The target, a flavodoxin domain-containing protein from Ligilactobacillus acidipiscis: MIAVRYCSKSGNTKKVAKMIAEKLGVEAASIEEPLPDQVDKLYLGGAVHGKMYSDLRKYAEKIDPSQVSEVFMFGTSGGAFSIKTEFTKALSKSGVKIGDGSLFLHGFAPKIKADLNDKQIQELTDFVEATK

The starting antibody Fv: VH: QVQLQESGPGLVKPSQTLSLTCTVSGYPIDSGFRGNWIRQHPGKGLEWIGYITGPGTTNYNPSLKSRVTISRDTSKNQFSLKLSSVTAADTAVYYCARIHGEEGYWGQGTLVTVSS VL: DVVMTQSPLSLPVTLGQPASISCRSSQSLTRSNGNSLLEWFQQRPGQSPRLLIYGGSNRFSGVPDRFSGSGSGTDFTLKISRVEAEDVGVYYCYQIASRPKTFGQGTKLEIK

Modelled complex:
């Protein structure tokens, strides 16, 4: 079972999550939606503006490693910084396996909905193909 | 100050449904919440019953899965246990608990006796 | 189910002496990143259990430093460097690596 979950206030990570889910043949949902009984691969992402949202951090720290076999991180940010280090730390506390490969896209200002450029679409495609 | 408190009947007749509620204070039932039910039979060790998360994901002990329902009410900051078709073997102290990794909060426990 | 086997089941100890409790699991509890999905709880007489150790070796906030956890894979140990009267109770190991989550049988520590 593959699942895609996002924590997003601005909608940019939700858009990325939906694109990932489409390529995987599943639907994206927020972290407010329950997970299936067994998840082989969870694609989990959030938007950050300086630091990781507390809801995403708390969620990542409490993933049950007996239910979720592997997590692939993704996210969007406005600036050059990403939440990858904080996200990795949170997932490590839960004991879940962190998959090889992640997708962190930049240039997404909080108030501006932007389409992915050709390079970003290729990065997303490569990420999904390498992790599926 | 995080506290968990079990409530419900202390005496249940055989074949009926055991129903307990855990009231959580000092911590919201949010995306990082996991509430466990654990029981301790008289003179015996601890048995994990199952958990529920803030979003509503449940996991049950397979030995009890056919009789167990765990639910939550985020507006009341509560989560509940129902165990159907009880027998004398279900007599135990029932705990609600937030335990996983860096969390170790337990309620006081409530004795539930299954007796005619 | 992952079987958690504790030894000894009864542990009489003289005040001020060390105590050691073993927990063995039927499957590895240690992930490839070195994290152990193993916890230790203490249940004092008439009280609810409380967390002592998480992640195999990390002491929970407020737990005295005379408690330590060690081990990996399938073999874990809880040590009390100098037993005090308040340490009387039953000690349980608990695994979160597999469903169902399972406890050891318990080790009853008594002052002799």
């Amino acid at each position: 079972m593959i699942a895609v979950r996002y924590c997003s206030k601005s909608g940019n990570t939700k858009k990325v999550a939906k694109m990932i889910a489409e390529k995987l043949g599943v639907e994206a949902a927020s972290i407010e939606e329950p997970l299936p009984d067994q998840v082989d691969k969870l694609y989990l992402g959030g938007a950050v503006h300086g630091k990781m949202y507390s809801d995403l951090r708390k969620y990542a720290e409490k993933i049950d490693p007996s239910q979720v076999s592997e997590v692939f991180m993704f996210g969007t940010s406005g600036g050059a910084f990403s939440i990858k280090t904080e996200f990795t730390k949170a997932l490590s506390k839960s004991g879940v396996k962190i998959g090889d490969g992640s997708l962190f896209l930049h240039g997404f200002a909080p108030k501006i909905k932007a389409d992915l450029n050709d390079k970003q679409i290729q990065e997303l495609t490569d990420f999904v193909e390498a992790t599926k | 100050q995080v506290q968990l408190q079990e409530s419900g009947p202390g005496l249940v007749k055989p074949s009926q449904t055991l129903s307990l509620t855990c009231t959580v204070s000092g911590y919201p039932i949010d995306s990082g919440f996991r509430g466990n039910w654990i029981r301790q039979h008289p003179g015996k060790g601890l048995e994990w019953i199952g958990y529920i998360t803030g979003p509503g994901t449940t996991n049950y002990n397979p030995s009890l899965k056919s009789r167990v329902t765990i639910s939550r009410d985020t507006s009341k900051n509560q989560f509940s246990l129902k165990l159907s078709s009880v027998t004398a073997a279900d007599t135990a102290v029932y705990y609600c608990a937030r335990i996983h990794g860096e969390e170790g909060y337990w309620g006081q426990g409530t004795l539930v006796t299954v007796s005619s | 189910d992952v079987v958690m086997t504790q030894s000894p089941l009864s542990l009489p100890v003289t005040l001020g002496q060390p105590a050691s409790i073993s927990c063995r699991s039927s499957q590895s509890l240690t992930r490839s990143n070195g994290n152990s999905l193993l916890e230790w709880f203490q249940q004092r007489p008439g009280q609810s259990p409380r967390l002592l150790i998480y992640g195999g070796s990390n002491r929970f906030s407020g737990v005295p430093d005379r408690f330590s956890g060690s081990g990996s894979g399938t073999d874990f140990t809880l040590k009390i460097s100098r037993v005090e009267a308040e340490d009387v109770g039953v000690y349980y190991c608990y695994q979160i690596a597999s469903r169902p989550k399972t406890f050891g049988q318990g080790t009853k520590l008594e002052i002799k």

The site comprised loop residues around I31–Q38 and I63–Q67, helical residues from D55 to K62, and the stretch from S92 onward. Target residues carry no prefix, while H: and L: mark the binder's heavy and light chains, each numbered sequentially rather than by an antibody scheme. All structures and binding changes were computed, not measured. Each variant was built on, and compared with, the best design up to that point, called the reference.

## Variant 1: H:32 and L:35

With G to W at position H:32 and N to H at position L:35, the variant was predicted to bind far less strongly than the reference. No reliable pose emerged. H:G32 had sat just beside K58, Y59 and K62, perhaps leaving little room for an indole, and L:N35 had hydrogen-bonded to the S92 backbone. Either mutation could have been responsible.

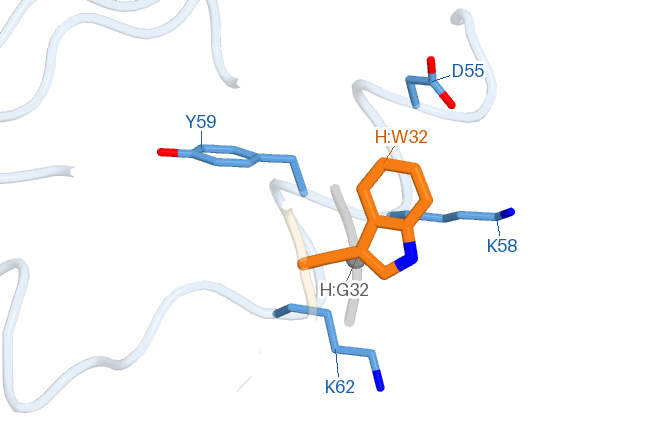
G to W at H:32 near D55, K58, Y59 and K62, with the old side chain gray, the new one orange and target residues blue. Each close-up shows one of several predicted models, with close polar atoms joined by dashes; the text counts only contacts that most of the models share.

## Variant 2: H:51 and L:99

When Y to F at position H:51 and R to Y at position L:99 were introduced, predicted binding was greatly weakened. The model could not place the complex confidently. H:Y51 had hydrogen-bonded to D64, which phenylalanine cannot do. L:R99 had formed a salt bridge with D37 and hydrogen bonds to Q38 and the D37 and S66 backbones, a network poorly suited to a neutral ring.

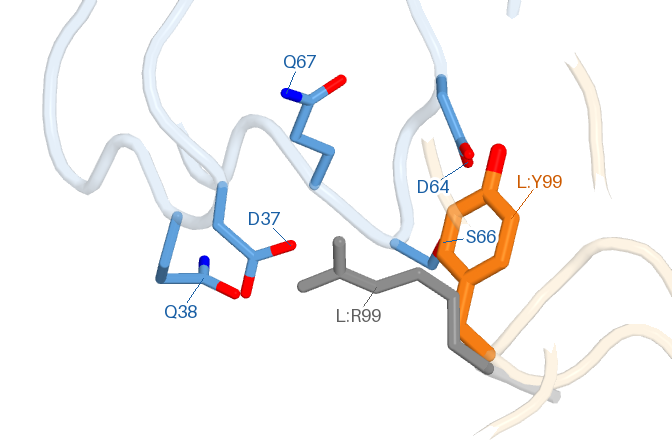
R to Y at L:99, overlaid on the reference pose, with D37, Q38, D64, S66 and Q67.

## Variant 3: H:56 and H:100

Carrying G to V at position H:56 and H to F at position H:100, the binder outperformed the reference in the prediction and replaced it. H:H100 had only skimmed the target, whereas H:F100 packed against K62, D64, P65 and S94. H:V56, like the glycine, merely grazed P34. The snugger nonpolar ring was the likelier contributor, though it was not tested alone. Elsewhere, L:R31 gained a hydrogen bond to the P65 backbone.

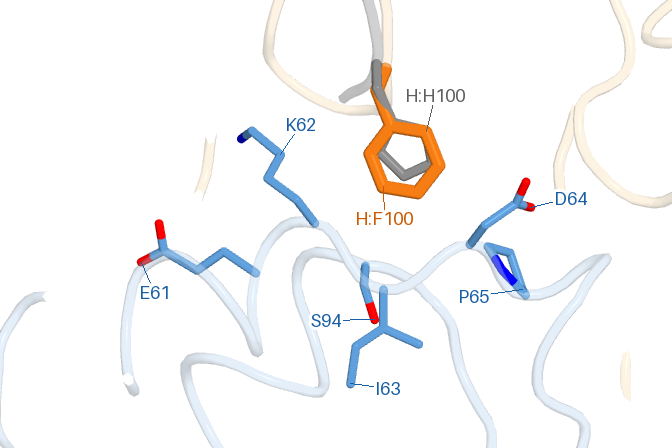
H to F at H:100, with E61 through P65 and S94.

## Variant 4: H:31 and H:100

The variant with S to D at position H:31 and F to H at position H:100 was predicted to bind much less strongly. Its pose was unresolved. H:S31 had hydrogen-bonded to the D55 backbone, so an aspartate there might have met charge repulsion. The histidine also undid the phenylalanine mutation that had brought closer packing.

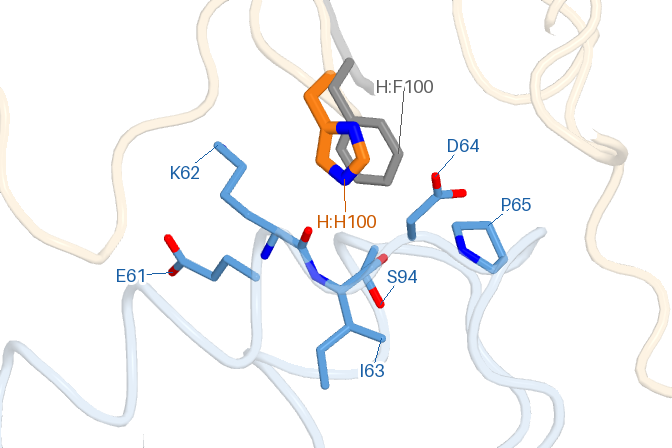
F to H at H:100, overlaid on the reference pose, with E61 through P65 and S94.

## Variant 5: L:96 and L:98

Introducing I to V at position L:96 and S to K at position L:98 weakened predicted binding. Before and after, L:96 only brushed D64, P65 and S66, and L:98 only brushed S66. The contacts did not explain the loss.

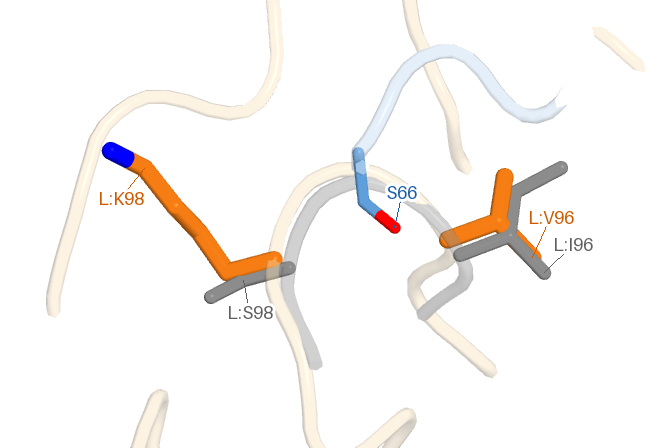
I to V at L:96 and S to K at L:98, near S66.

## Variant 6: H:101 and L:35

With G to R at position H:101 and N to V at position L:35, the modelled binder far outperformed the reference, and both mutations were kept. H:G101 had made no stable contact, but the long arginine hydrogen-bonded to the K93 backbone and lay against S94. L:V35 rested on G95, as the asparagine had in the reference. The extra reach from CDR-H3 plausibly helped, although valine may have contributed too.

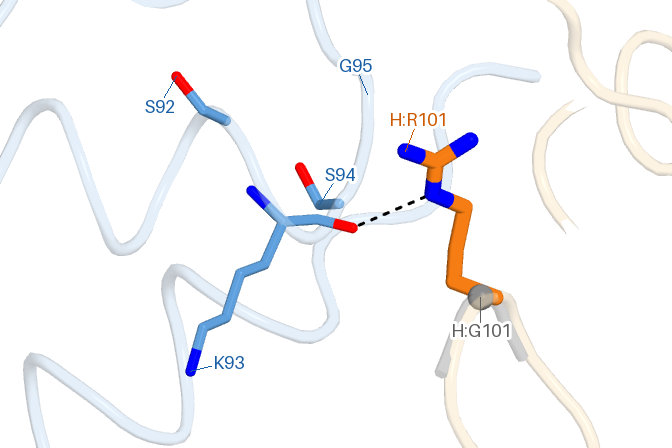
G to R at H:101, with S92, K93, S94 and G95.

## Variant 7: H:57 and L:99

After T to L at position H:57 and R to N at position L:99, the variant was expected to bind far less strongly. H:L57 packed against P34 but lacked the threonine's hydrogen bond to the L35 backbone. The short, neutral L:N99 lost the D37 salt bridge and the surrounding hydrogen bonds, keeping only faint contact with D64 and S66. New packing apparently could not offset these polar losses.

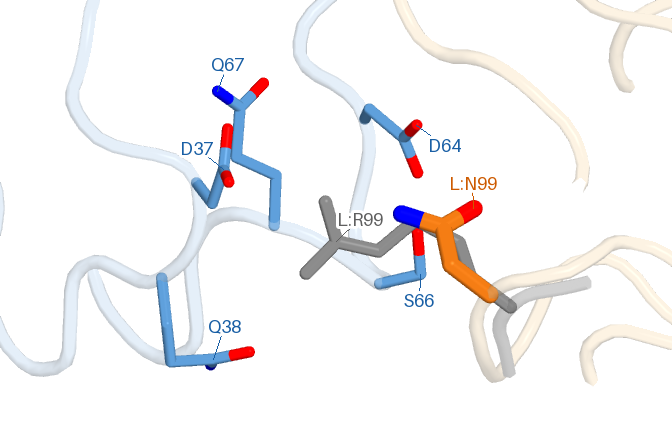
R to N at L:99, with D37, Q38, D64, S66 and Q67.

## Variant 8: H:31 and H:101

When S to G at position H:31 and R to L at position H:101 went in, computed binding fell sharply. There was no dependable pose. Neither new residue had a side chain able to reproduce the old hydrogen bonds, to the D55 and K93 backbones respectively, and glycine may also have loosened CDR-H1. Their effects could not be separated here.

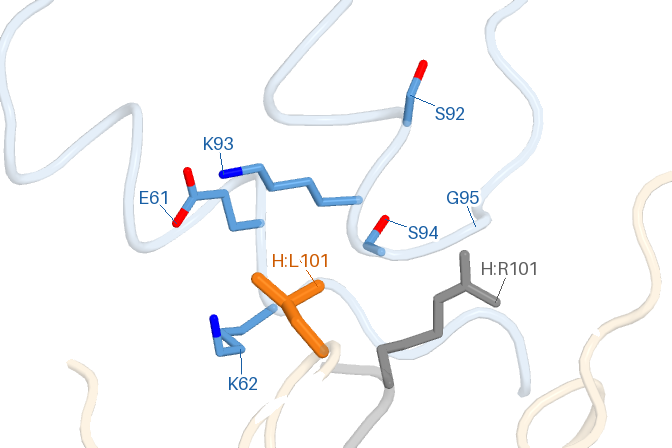
R to L at H:101, overlaid on the reference pose, with E61, K62 and S92 through G95.

## Variant 9: H:102 and L:96

Given E to K at position H:102 and I to F at position L:96, the binder badly underperformed the reference in the model. Its placement was uncertain. Both original residues had made only glancing contacts, H:E102 with K93 and L:I96 with D64 and S66. Repulsion from K93 or crowding by the ring were possible causes.

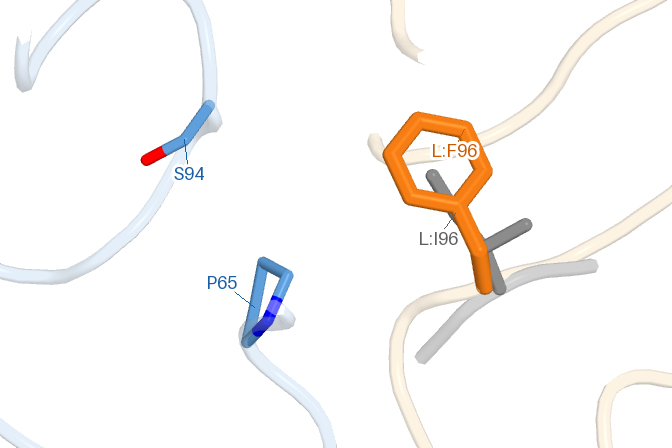
I to F at L:96, overlaid on the reference pose, with P65 and S94.

## Variant 10: H:34, H:59 and H:100

Combining R to H at position H:34, N to E at position H:59 and F to W at position H:100 gave far weaker predicted binding. No pose could be trusted. H:R34 had hydrogen-bonded to the K62 backbone and packed against D64. The glutamate added negative charge where H:N59 had skirted D37, and tryptophan may have overfilled the space by K62 and P65.

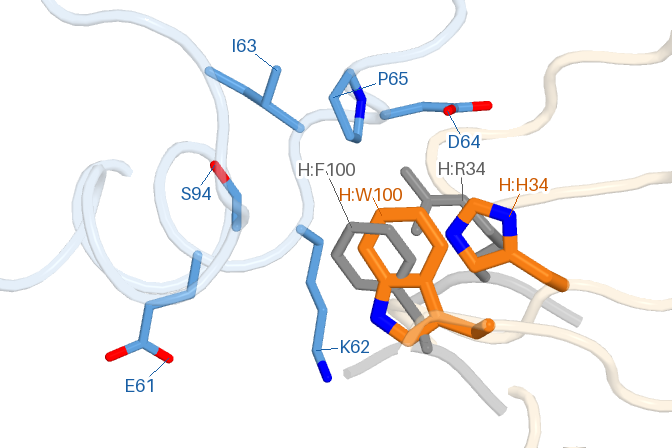
F to W at H:100 and R to H at H:34, with E61 through P65 and S94.

## Variant 11: H:57, H:101 and H:102

When T to S at position H:57, R to G at position H:101 and E to G at position H:102 were introduced, modelled binding was greatly weakened. H:S57 failed to keep the L35 hydrogen bond despite its hydroxyl. H:G101 gave up the K93 hydrogen bond and S94 packing, while H:102 stayed peripheral. H:D30 also came close to the like-charged D55. The damage appeared to be spread across several loops.

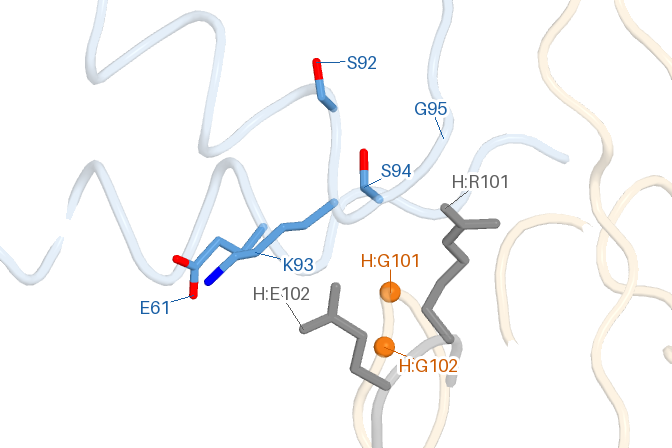
R to G at H:101 and E to G at H:102, with E61 and S92 through G95.

## Variant 12: H:31, H:34 and H:56

With S to P at position H:31, R to H at position H:34 and V to G at position H:56, the binder was predicted to outperform the reference, and all three mutations were carried forward. H:P31 traded a hydrogen bond for packing against D55 and Y59, and may have stiffened the loop. H:H34 kept the K62 backbone hydrogen bond, which suggested that histidine alone had not sunk variant 10. The restored H:G56 still just grazed P34. Nearby, H:D30, H:P55 and H:T57 gained packing, though H:F100 eased away from P65 and S94.

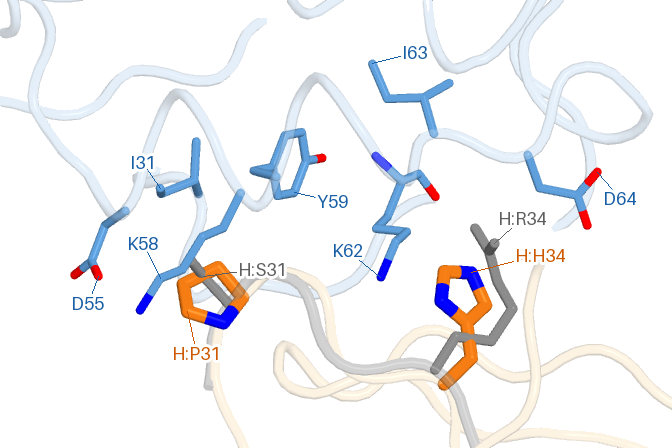
S to P at H:31 and R to H at H:34, with I31, D55, K58, Y59 and K62 through D64.

## Variant 13: H:30, H:51 and H:102

The variant with D to Q at position H:30, Y to N at position H:51 and E to W at position H:102 was computed to bind less strongly. H:Q30 reduced the K58 salt bridge to a hydrogen bond, and the short H:N51 lost D64 altogether. H:W102 removed a like-charge pairing with E61 and packed against E61, K62 and K93, but this seemingly did not compensate.

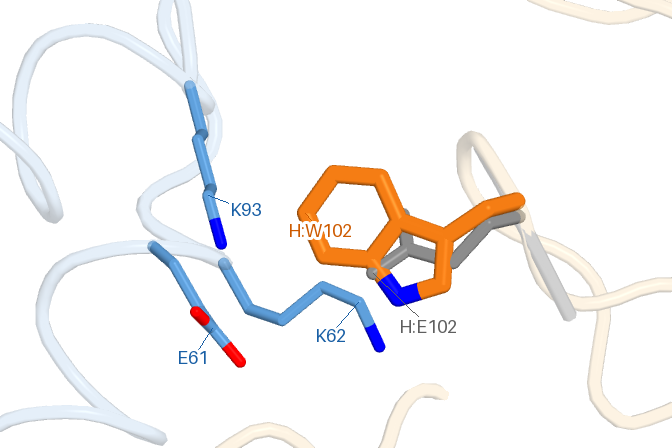
E to W at H:102, with E61, K62 and K93.

## Variant 14: H:31 and H:101

Introducing P to I at position H:31 and R to K at position H:101 left predicted binding essentially unchanged, so the reference stayed. H:I31 extended the packing from D55 and Y59 to I31, E32 and K58, while H:P55 lost contact with I31 and Y59. H:K101 still lay against S94 and hydrogen-bonded to its backbone instead of those of E61 and K93. Gains and losses seemed to balance.

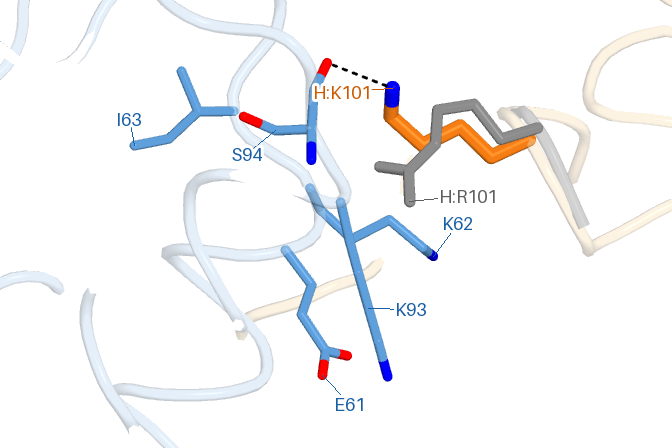
R to K at H:101, with E61, K62, I63, K93 and S94.

## Variant 15: H:101, H:103 and L:101

With R to L at position H:101, E to D at position H:103 and K to Y at position L:101, the modelled binder performed like the reference, which was retained. H:L101 lost the backbone hydrogen bonds but packed against K62 and S94. H:D103 preserved the K62 salt bridge. L:Y101 replaced a D64 salt bridge and an S66 hydrogen bond with a hydrogen bond to D64, and H:E102 gained a salt bridge with K93. Leucine being tolerated here cast suspicion on H:G31 in variant 8, although the backgrounds differed.

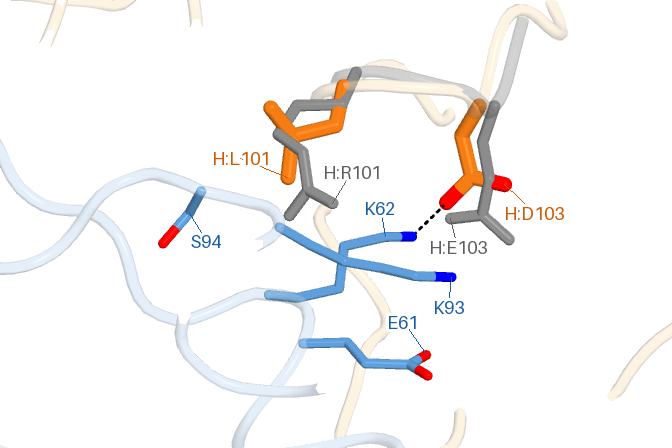
R to L at H:101 and E to D at H:103, with E61, K62, K93 and S94.

## Variant 16: H:57 and L:37

After T to V at position H:57 and L to I at position L:37, predicted binding was far weaker. The model found no convincing pose. Valine matched the shape of H:T57, which had packed against P34, but had no hydroxyl for the L35 backbone. Isoleucine's different branching may have disturbed the fit of L:L37 against P65.

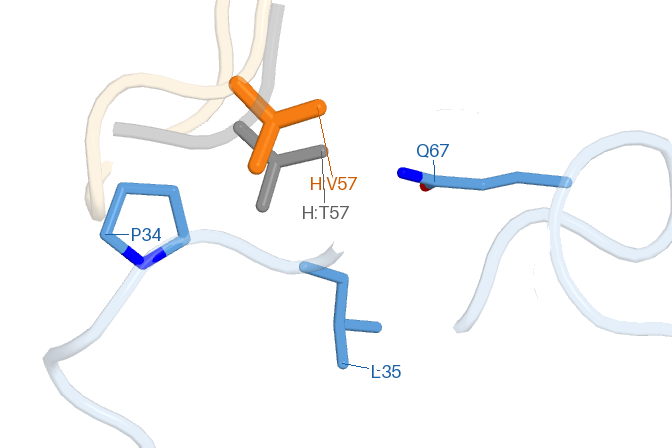
T to V at H:57, with P34, L35 and Q67.

## The resulting design

The overall best was variant 12: VH: QVQLQESGPGLVKPSQTLSLTCTVSGYPIDPGFHGNWIRQHPGKGLEWIGYITGPGTTNYNPSLKSRVTISRDTSKNQFSLKLSSVTAADTAVYYCARIFREEGYWGQGTLVTVSS VL: DVVMTQSPLSLPVTLGQPASISCRSSQSLTRSNGVSLLEWFQQRPGQSPRLLIYGGSNRFSGVPDRFSGSGSGTDFTLKISRVEAEDVGVYYCYQIASRPKTFGQGTKLEIK

It differed from the start by H:P31, H:H34, H:F100, H:R101 and L:V35, and was predicted to bind far better, with a confidently modelled interface.

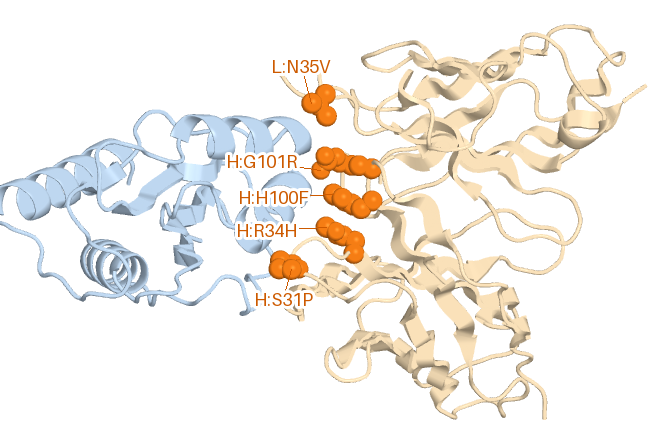
The final complex, with the target pale blue, the binder pale orange and side chains differing from the start as orange spheres.

## What the predictions favored

The predictions favored complementary charges: L:R99 at D37, L:K101 at D64, and acidic H:30 and H:103 at K58 and K62. Hydrogen bonds came from H:Y51 to D64, H:T57 to the L35 backbone, and histidine or arginine at H:34 to the K62 backbone.

Packing was best served by proline or isoleucine at H:31 against Y59, phenylalanine at H:100 against K62 and D64, and L:L37 and L:V35 against P65 and G95. H:101 appeared to need enough length to reach S94, with arginine, lysine and leucine each workable in some background.

Replacing H:Y51, H:T57 or L:R99 always accompanied weaker predicted binding. Bulky rings at H:32 or L:96, tryptophan at H:100, aspartate or glycine at H:31, and lysine at H:102 also looked worth avoiding. Since every variant combined mutations, these preferences remained inferences.